# Fitting a nanobody to an archaeal GIY-YIG protein

How do you grip a surface that is both oily and charged? Our target, an archaeal GIY-YIG domain-containing protein, presents nonpolar side chains among lysines and arginines, largely on loops. A binder must cover the former while compensating any charged group it strips of water.

The target sequence: MELLEDKMRVWLESAKFVKAIPGVYVLYNRNKDVIYIGESNNLEETFTKYVETEFEGNECKQKTQSYQREFTNNPKERQIQLIEEFKKQSGKLPSCNTEIALETH

The starting nanobody: QVQLQESGGGLVQAGGSLRLSCAASGSISSKNDMGWYRQAPGKQREFVAISYGDIINYAGSVKGRFTISRDNAKNTVYLQMNSLEPEDTAVYYCNVEYRNKDYWGQGTQVTVSA

The two are predicted to dock like this:
């Protein structure tokens, strides 16, 4: 299931070149399952941190193979809309969105 | 579908200034991001500055020294580079995203001597 109209982008090839613009992103595993729906006020800063720290040690997100992104000046609101749409279609949250509550800081 | 023409590179001493220009062909609007990237010898291409609607962002290493500006009527983006350092030496590339595809210029060389 592709949640965004963006093309599917290979993480290892293009994540480090994502534009420094506010937006939302959707992470996919090798099976093209949605594993995380995120938001950022600067996609480049967020993705650079993910690349440099292996997703800040988040083992769920480390399964990422591909992603989509969408630019918006209202990333938090757009993230909520996408999570609600995914929940209506699949009956559950993406696996890594639920694992945020299980992470230690 | 989009062609980019860069100009303004050259050799300058540390502490000096340069202004880069990049003119884009085609139907570019404020809804298309335009930006500057650079590649130094032996390094990967890195982000420098971007303009998207009212949003302007800079790489941390150039913030406060470089200023991106844009003339949407001329489909042209500029990069004013002040207080140049030898570490700014690179080929500078203009970029625009149009219909989900990135277009790149051929690059312009900036060389900053100590």
């Amino acid at each position: 299931m592709e949640l965004l109209e963006d093309k599917m982008r290979v993480w290892l090839e293009s994540a480090k070149f994502v534009k420094a613009i506010p937006g939302v992103y959707v992470l996919y595993n090798r099976n093209k399952d949605v594993i995380y729906i995120g938001e950022s006020n600067n996609l480049e800063e967020t993705f650079t941190k993910y690349v440099e720290t292996e997703f800040e040690g988040n083992e769920c997100k480390q399964k990422t193979q591909s992603y989509q992104r969408e630019f918006t000046n209202n990333p938090k609101e757009r993230q909520i809309q996408l999570i609600e749409e995914f929940k209506k279609q699949s009956g559950k949250l993406p696996s890594c969105n639920t694992e945020i509550a299980l992470e230690t800081h | 579908q989009v062609q980019l023409q860069e100009s303004g590179g050259g050799l300058v001493q540390a502490g000096g200034s340069l202004r880069l220009s990049c003119a884009a062909s085609g139907s570019i609007s404020s809804k298309n991001d335009m930006g500057w990237y650079r590649q130094a010898p032996g390094k990967q291409r890195e982000f420098v500055a971007i303009s998207y609607g009212d949003i302007i962002n800079y790489a941390g290493s150039v913030k406060g020294r470089f200023t991106i500006s844009r003339d949407n009527a001329k489909n042209t983006v500029y990069l004013q580079m002040n207080s140049l350092e030898p570490e700014d030496t690179a080929v500078y590339y203009c970029n625009v995203e149009y219909r989900n595809k990135d277009y790149w210029g051929q690059g312009t060389q900036v060389t900053v001597s100590a």

Every structure and binding outcome here is a computed prediction, not a measurement. Numbering runs sequentially along each chain, and residues belong to the binder unless assigned to the target. Each trial modifies the best design so far, called the parent.

## Trial 1

Problem: Tyr52 in CDR2 rests against target Ile21 and Phe71, while Asp102 in CDR3 forms a salt bridge with target Lys19. Should Y52R with D102Q be avoided?

Solution: Yes, predicted binding drops sharply, and no reliable binding mode emerges. Putting charge on a nonpolar patch and removing a salt bridge could each be costly.

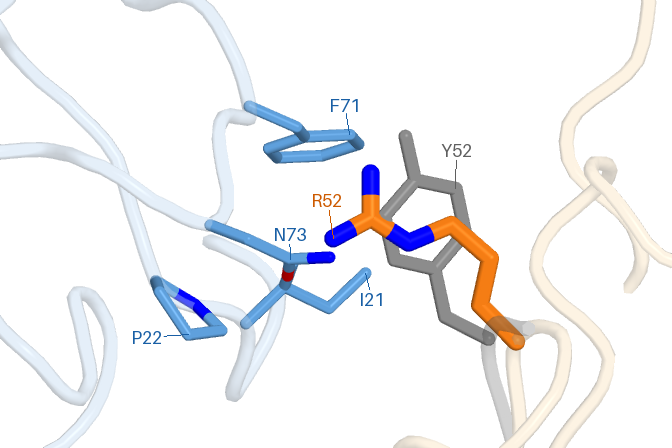
Y52R overlaid on the parent's pose, with the old side chain gray, the new one orange, and target Ile21, Pro22, Phe71 and Asn73 blue. Throughout, dashed lines are the polar contacts of just the one model drawn; a bond that most other predictions lack is treated as absent in the text.

## Trial 2

Problem: At the same positions, Y52F keeps the ring that meets target Ile21 and Phe71, and D102A removes the acid facing target Lys19. Would this variant outcompete the parent?

Solution: No, it is expected to lose badly, and its placement is uncertain. Since phenylalanine lacks only tyrosine's hydroxyl, suspicion falls on losing Asp102, though neither trial isolates that change.

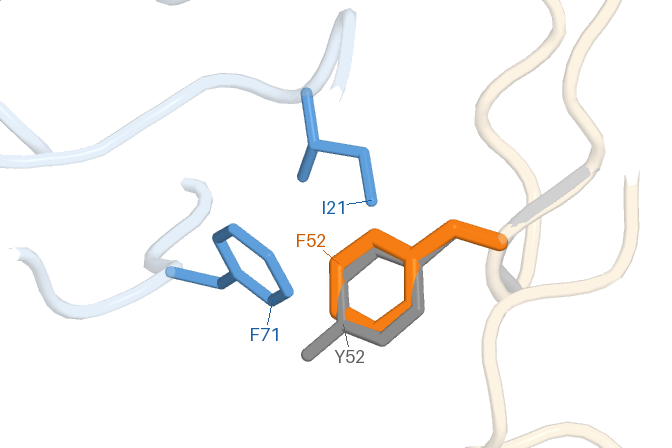
Y52F superimposed on the parent's pose beside target Ile21 and Phe71.

## Trial 3

Problem: Tyr52 lies on target Ile21 and Phe71, while neighbouring Gly53 has no lasting contact. Weaker or stronger: the binder with Y52W and G53Q?

Solution: Much stronger, by prediction, so this becomes the parent. Trp52 keeps both contacts and adds target Thr72. Gln53 grazes target Asn73, to which the unchanged Asp54 gains a hydrogen bond. A broader ring and a less flexible loop may both contribute.

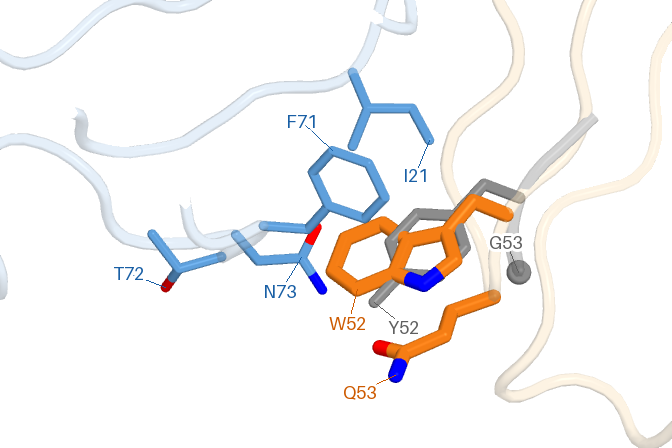
Y52W and G53Q with target Ile21, Phe71, Thr72 and Asn73.

## Trial 4

Problem: Asp54 hydrogen-bonds to target Asn73, and Glu97 in CDR3 pairs with target Lys19 and Arg69. Assume D54S and E97Q are introduced. Is binding predicted to drop?

Solution: Yes, it is predicted to drop. Ser54 only brushes target Asn73, and Gln97 offers a hydrogen bond to target Arg69 in place of the salt bridges. Shorter reach, lost charge or both probably explain it.

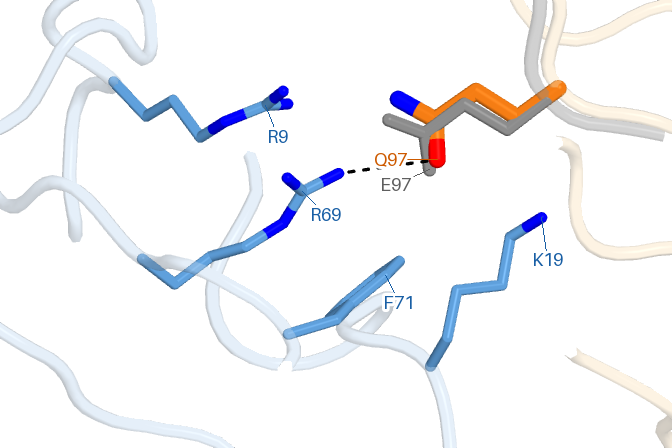
E97Q among target Arg9, Lys19, Arg69 and Phe71.

## Trial 5

Problem: Asp33 in CDR1 pairs with target Lys19 and touches target Ile21; Trp52 covers target Ile21, Phe71 and Thr72. Can the D33A and W52F variant out-bind the parent?

Solution: No, its modelled binding falls short. Ala33 makes only glancing contacts, Phe52 misses target Thr72, and Glu97 loses its bridge to target Lys19. Both swaps shrink side chains, which plausibly loosens the fit.

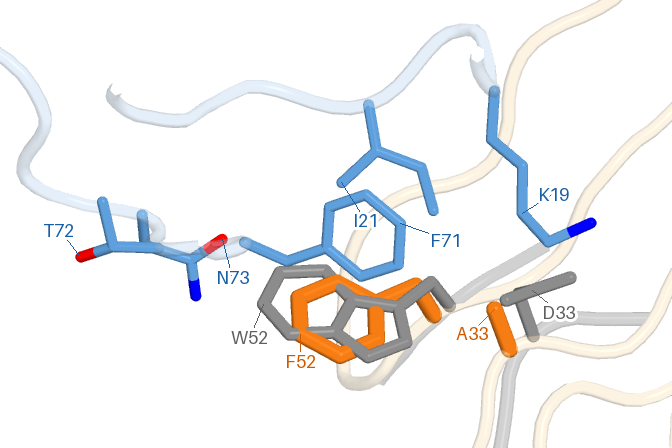
W52F and D33A near target Lys19, Ile21, Phe71, Thr72 and Asn73.

## Trial 6

Problem: In CDR2, Ile50 sits against target Lys19, Ala20 and Ile21, and Ile55 against target Pro22 and Asn73. Should I50Y with I55L be avoided?

Solution: Yes, computed binding falls steeply. The nanobody docks differently, with Tyr50 skimming target Asp6, Arg9 and Arg69, and Leu55 meeting target Glu5. Tyrosine may simply not fit the space that Ile50 fills.

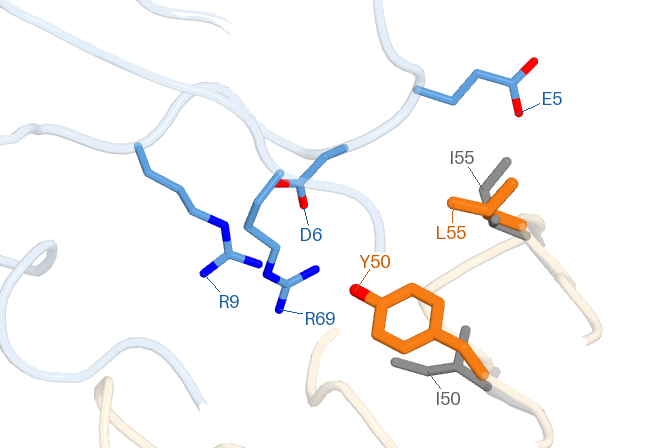
I50Y and I55L near target Glu5, Asp6, Arg9 and Arg69, with the parent overlaid on the variant's pose.

## Trial 7

Problem: Asp33 pairs with target Lys19, and Trp52 spans target Ile21, Phe71 and Thr72. Would a variant with amides at both positions, D33Q and W52N, outcompete the parent?

Solution: No, it is predicted to lose by a wide margin, with no convincing docked arrangement. Small, polar asparagine probably cannot replace tryptophan's flat surface, and glutamine's extra length may add strain.

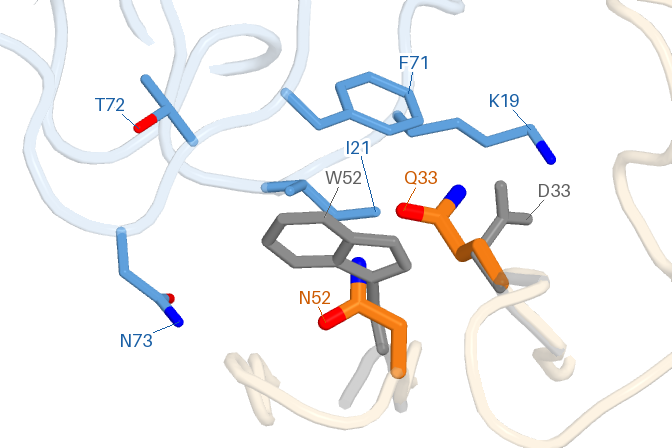
D33Q and W52N placed on the parent's pose, with target Lys19, Ile21, Phe71, Thr72 and Asn73.

## Trial 8

Problem: Asp33 and Ile50 both touch target Lys19 and Ile21. Weaker or stronger: the binder with D33H and I50P?

Solution: Far weaker in the prediction, which leaves the contacts unresolved. Proline lacks a backbone amide hydrogen and may disturb the strand entering CDR2, while histidine may crowd the target's lysine.

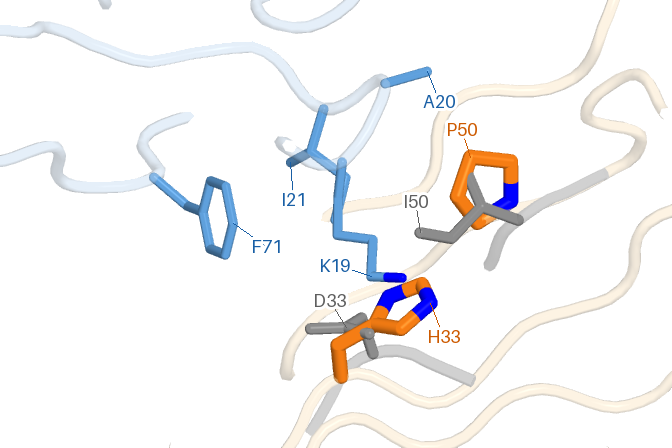
D33H and I50P with target Lys19, Ala20, Ile21 and Phe71.

## Trial 9

Problem: Target Lys19 has a salt bridge with Asp33 and a hydrogen bond with Asn95 in CDR3. Assume D33L and N95D are introduced, relocating the charge. Is binding predicted to drop?

Solution: Yes, the prediction is a drop. Asp95 does pair with target Lys19, and Leu33 nestles against target Lys19, Ile21 and Phe71. However, Glu97 loses its bridge to that lysine, and Asp54 its bond to target Asn73. These indirect losses may outweigh the gains.

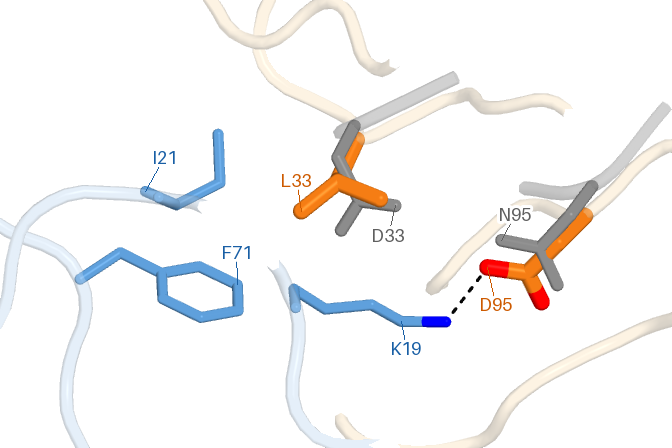
D33L and N95D around target Lys19, Ile21 and Phe71.

## Trial 10

Problem: Ile55 leans on target Pro22 and Asn73, while Glu97 bridges target Lys19 and Arg69. Can the I55P and E97V variant out-bind the parent?

Solution: No, it is expected to fall far short, and it finds no dependable position on the target. Valine cannot answer those positive charges and proline may distort CDR2; either could be responsible.

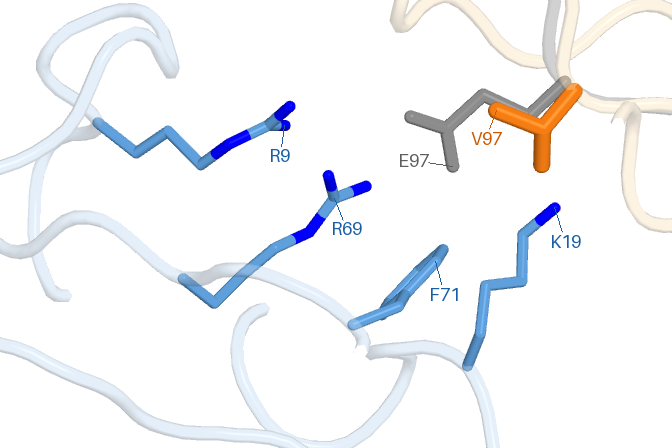
E97V mapped onto the parent's pose among target Arg9, Lys19, Arg69 and Phe71.

## Trial 11

Problem: In CDR3, Asn100 has a backbone hydrogen bond with target Lys7, and Lys101 has no stable partner. Should N100S with K101E be avoided?

Solution: No, the pair boosts predicted binding and is carried forward. Ser100 hydrogen-bonds to target Asp6, touches target Lys7 and makes a backbone hydrogen bond with target Arg9. Glu101 pairs with target Lys7. Glu97 gains a bridge to target Arg9, though it also nears the target's negative Asp6. Better charge matching plausibly helps, but the swaps' contributions cannot be separated.

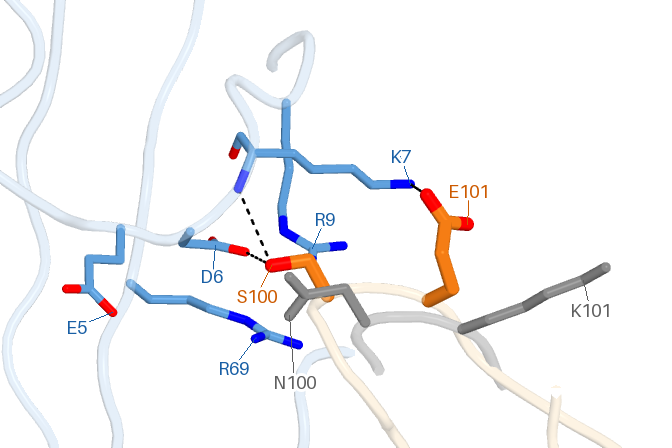
N100S and K101E beside target Glu5, Asp6, Lys7, Arg9 and Arg69.

## Trial 12

Problem: Ile55 contacts target Pro22 and Asn73, and Ser100 engages target Asp6, Lys7 and Arg9. Would the I55L and S100D variant outcompete the new parent?

Solution: No, it is predicted to lose. Asp100 sits close to target Asp6, where repulsion is likely. Leu55 now meets target Ile21 and Pro22, and both Gln53 and Asp54 lose hydrogen bonds to target Asn73, which may add to the cost.

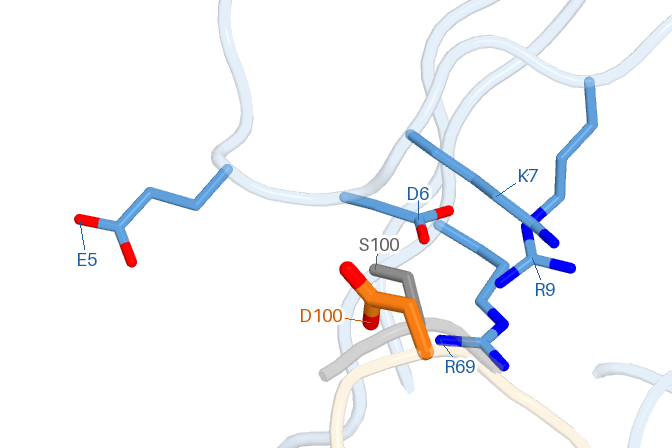
S100D with target Glu5, Asp6, Lys7, Arg9 and Arg69.

## Trial 13

Problem: Ile50 fits against target Lys19, Ala20 and Ile21, and Asn95 hydrogen-bonds to that lysine. Weaker or stronger: the binder with I50M and N95S?

Solution: Much weaker, as computed, with no trustworthy complex to inspect. Flexible methionine may fill the space less snugly than branched isoleucine, and serine may be too short to reach the lysine.

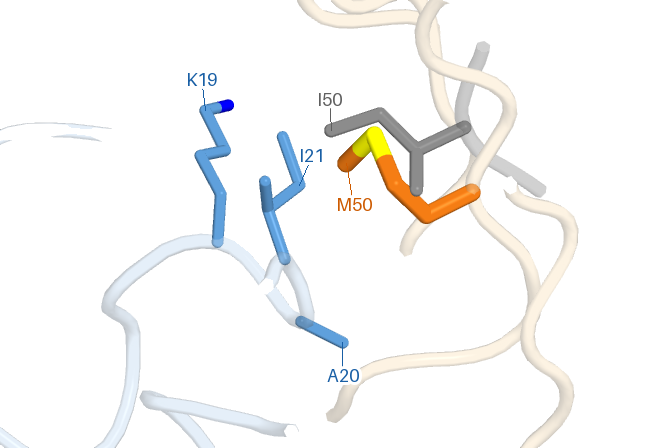
I50M beside target Lys19, Ala20 and Ile21.

## Trial 14

Problem: Asp33 retains its salt bridge to target Lys19, while Tyr98 in CDR3 makes no persistent contact. Assume D33N and Y98K are introduced. Is binding predicted to drop?

Solution: No, it is predicted to rise, and this variant becomes the parent. Asn33 hydrogen-bonds to target Lys19 and lies against it and target Ile21. Glu97 no longer crowds target Asp6, although Ser100 loses touch with target Lys7. With Glu97 and Asp102 available to the lysine at the centre, position 33 may need shape more than charge. Lys98 has no steady partner, so contacts cannot explain any part it plays.

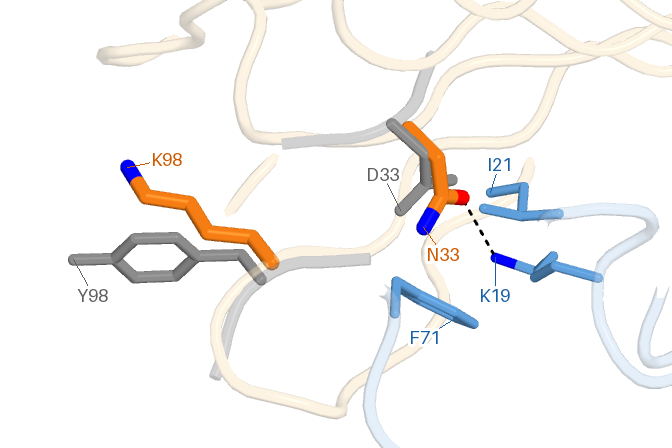
D33N and Y98K, shown with target Lys19, Ile21 and Phe71.

## Trial 15

Problem: Asn32 in CDR1 has no consistent contact, and Ile55 touches target Pro22. Can the N32D and I55V variant out-bind the parent?

Solution: No, the prediction is roughly a tie, so the parent stays. Asp32 remains unengaged, Val55 still reaches target Pro22, and Trp52 adds contact with target Asn73. Valine branches as isoleucine does, which may be enough here.

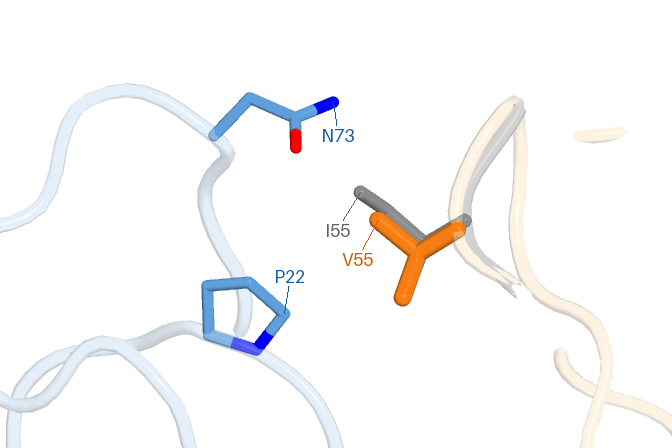
I55V next to target Pro22 and Asn73.

## Trial 16

Problem: Asp54 hydrogen-bonds to target Asn73; Glu97 bridges target Lys19 and Arg69 and lies against target Phe71. Should D54T with E97D be avoided?

Solution: Yes, modelled binding drops. Thr54 makes no steady contact, and Asp97 keeps only the bridge to target Arg69. Asn33 loses its packing against target Lys19, though Trp52 picks up target Asn73. The charge at 97 is unchanged, so reach may matter, as may the lost bond at 54.

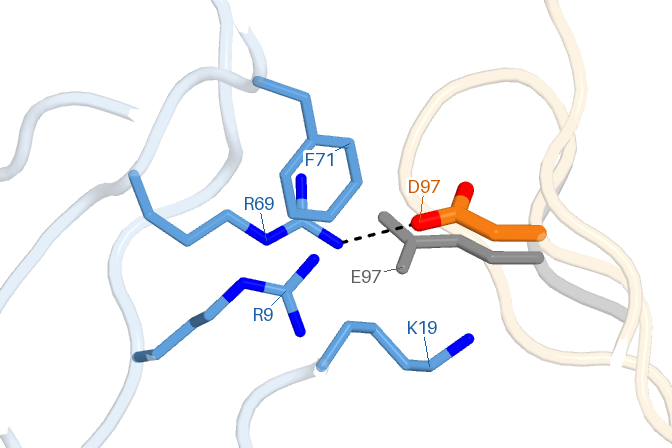
E97D amid target Arg9, Lys19, Arg69 and Phe71.

## What this target wants

The best design comes from trial 14 and carries D33N, Y52W, G53Q, Y98K, N100S and K101E. It is predicted to bind far better than the start, with a confidently modelled interface.

Its sequence: QVQLQESGGGLVQAGGSLRLSCAASGSISSKNNMGWYRQAPGKQREFVAISWQDIINYAGSVKGRFTISRDNAKNTVYLQMNSLEPEDTAVYYCNVEKRSEDYWGQGTQVTVSA

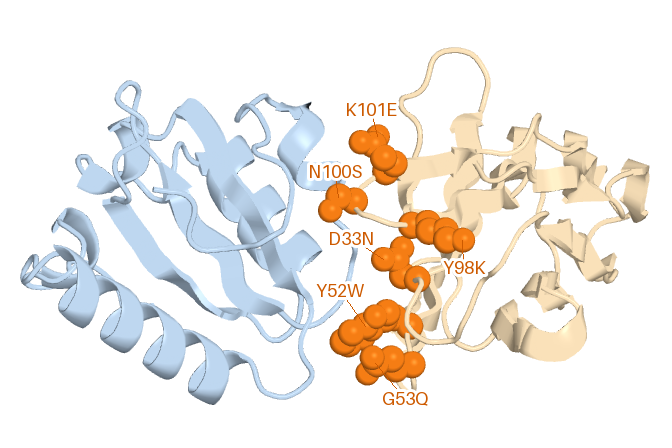
The final complex, with the target pale blue, the binder pale orange, and side chains that differ from the start as orange spheres.

Because the swaps come in pairs, the role of each position remains an inference. The predictions favor a fitted nonpolar centre: isoleucine at 50 over target Lys19 to Ile21, tryptophan at 52 across target Ile21, Phe71 and Thr72, and isoleucine or valine at 55 against target Pro22.

Around that centre, they favor polar partners of suitable length. Asn33, Asn95, Glu97 and Asp102 surround target Lys19, with Glu97 also reaching target Arg69. Gln53 and Asp54 hold target Asn73, while Ser100 and Glu101 serve target Asp6, Lys7 and Arg9. Gln44 meets target Lys16, and Phe47 and Asn57 meet target Ala20, but these positions remain untested.

The predictions disfavor designs that reshape Ile50, shrink or remove the ring at 52, or put proline at 50 or 55. They likewise argue against removing the acids at 54, 97 or 102, shortening Glu97, replacing Asn95, or placing an acid at 100 beside target Asp6.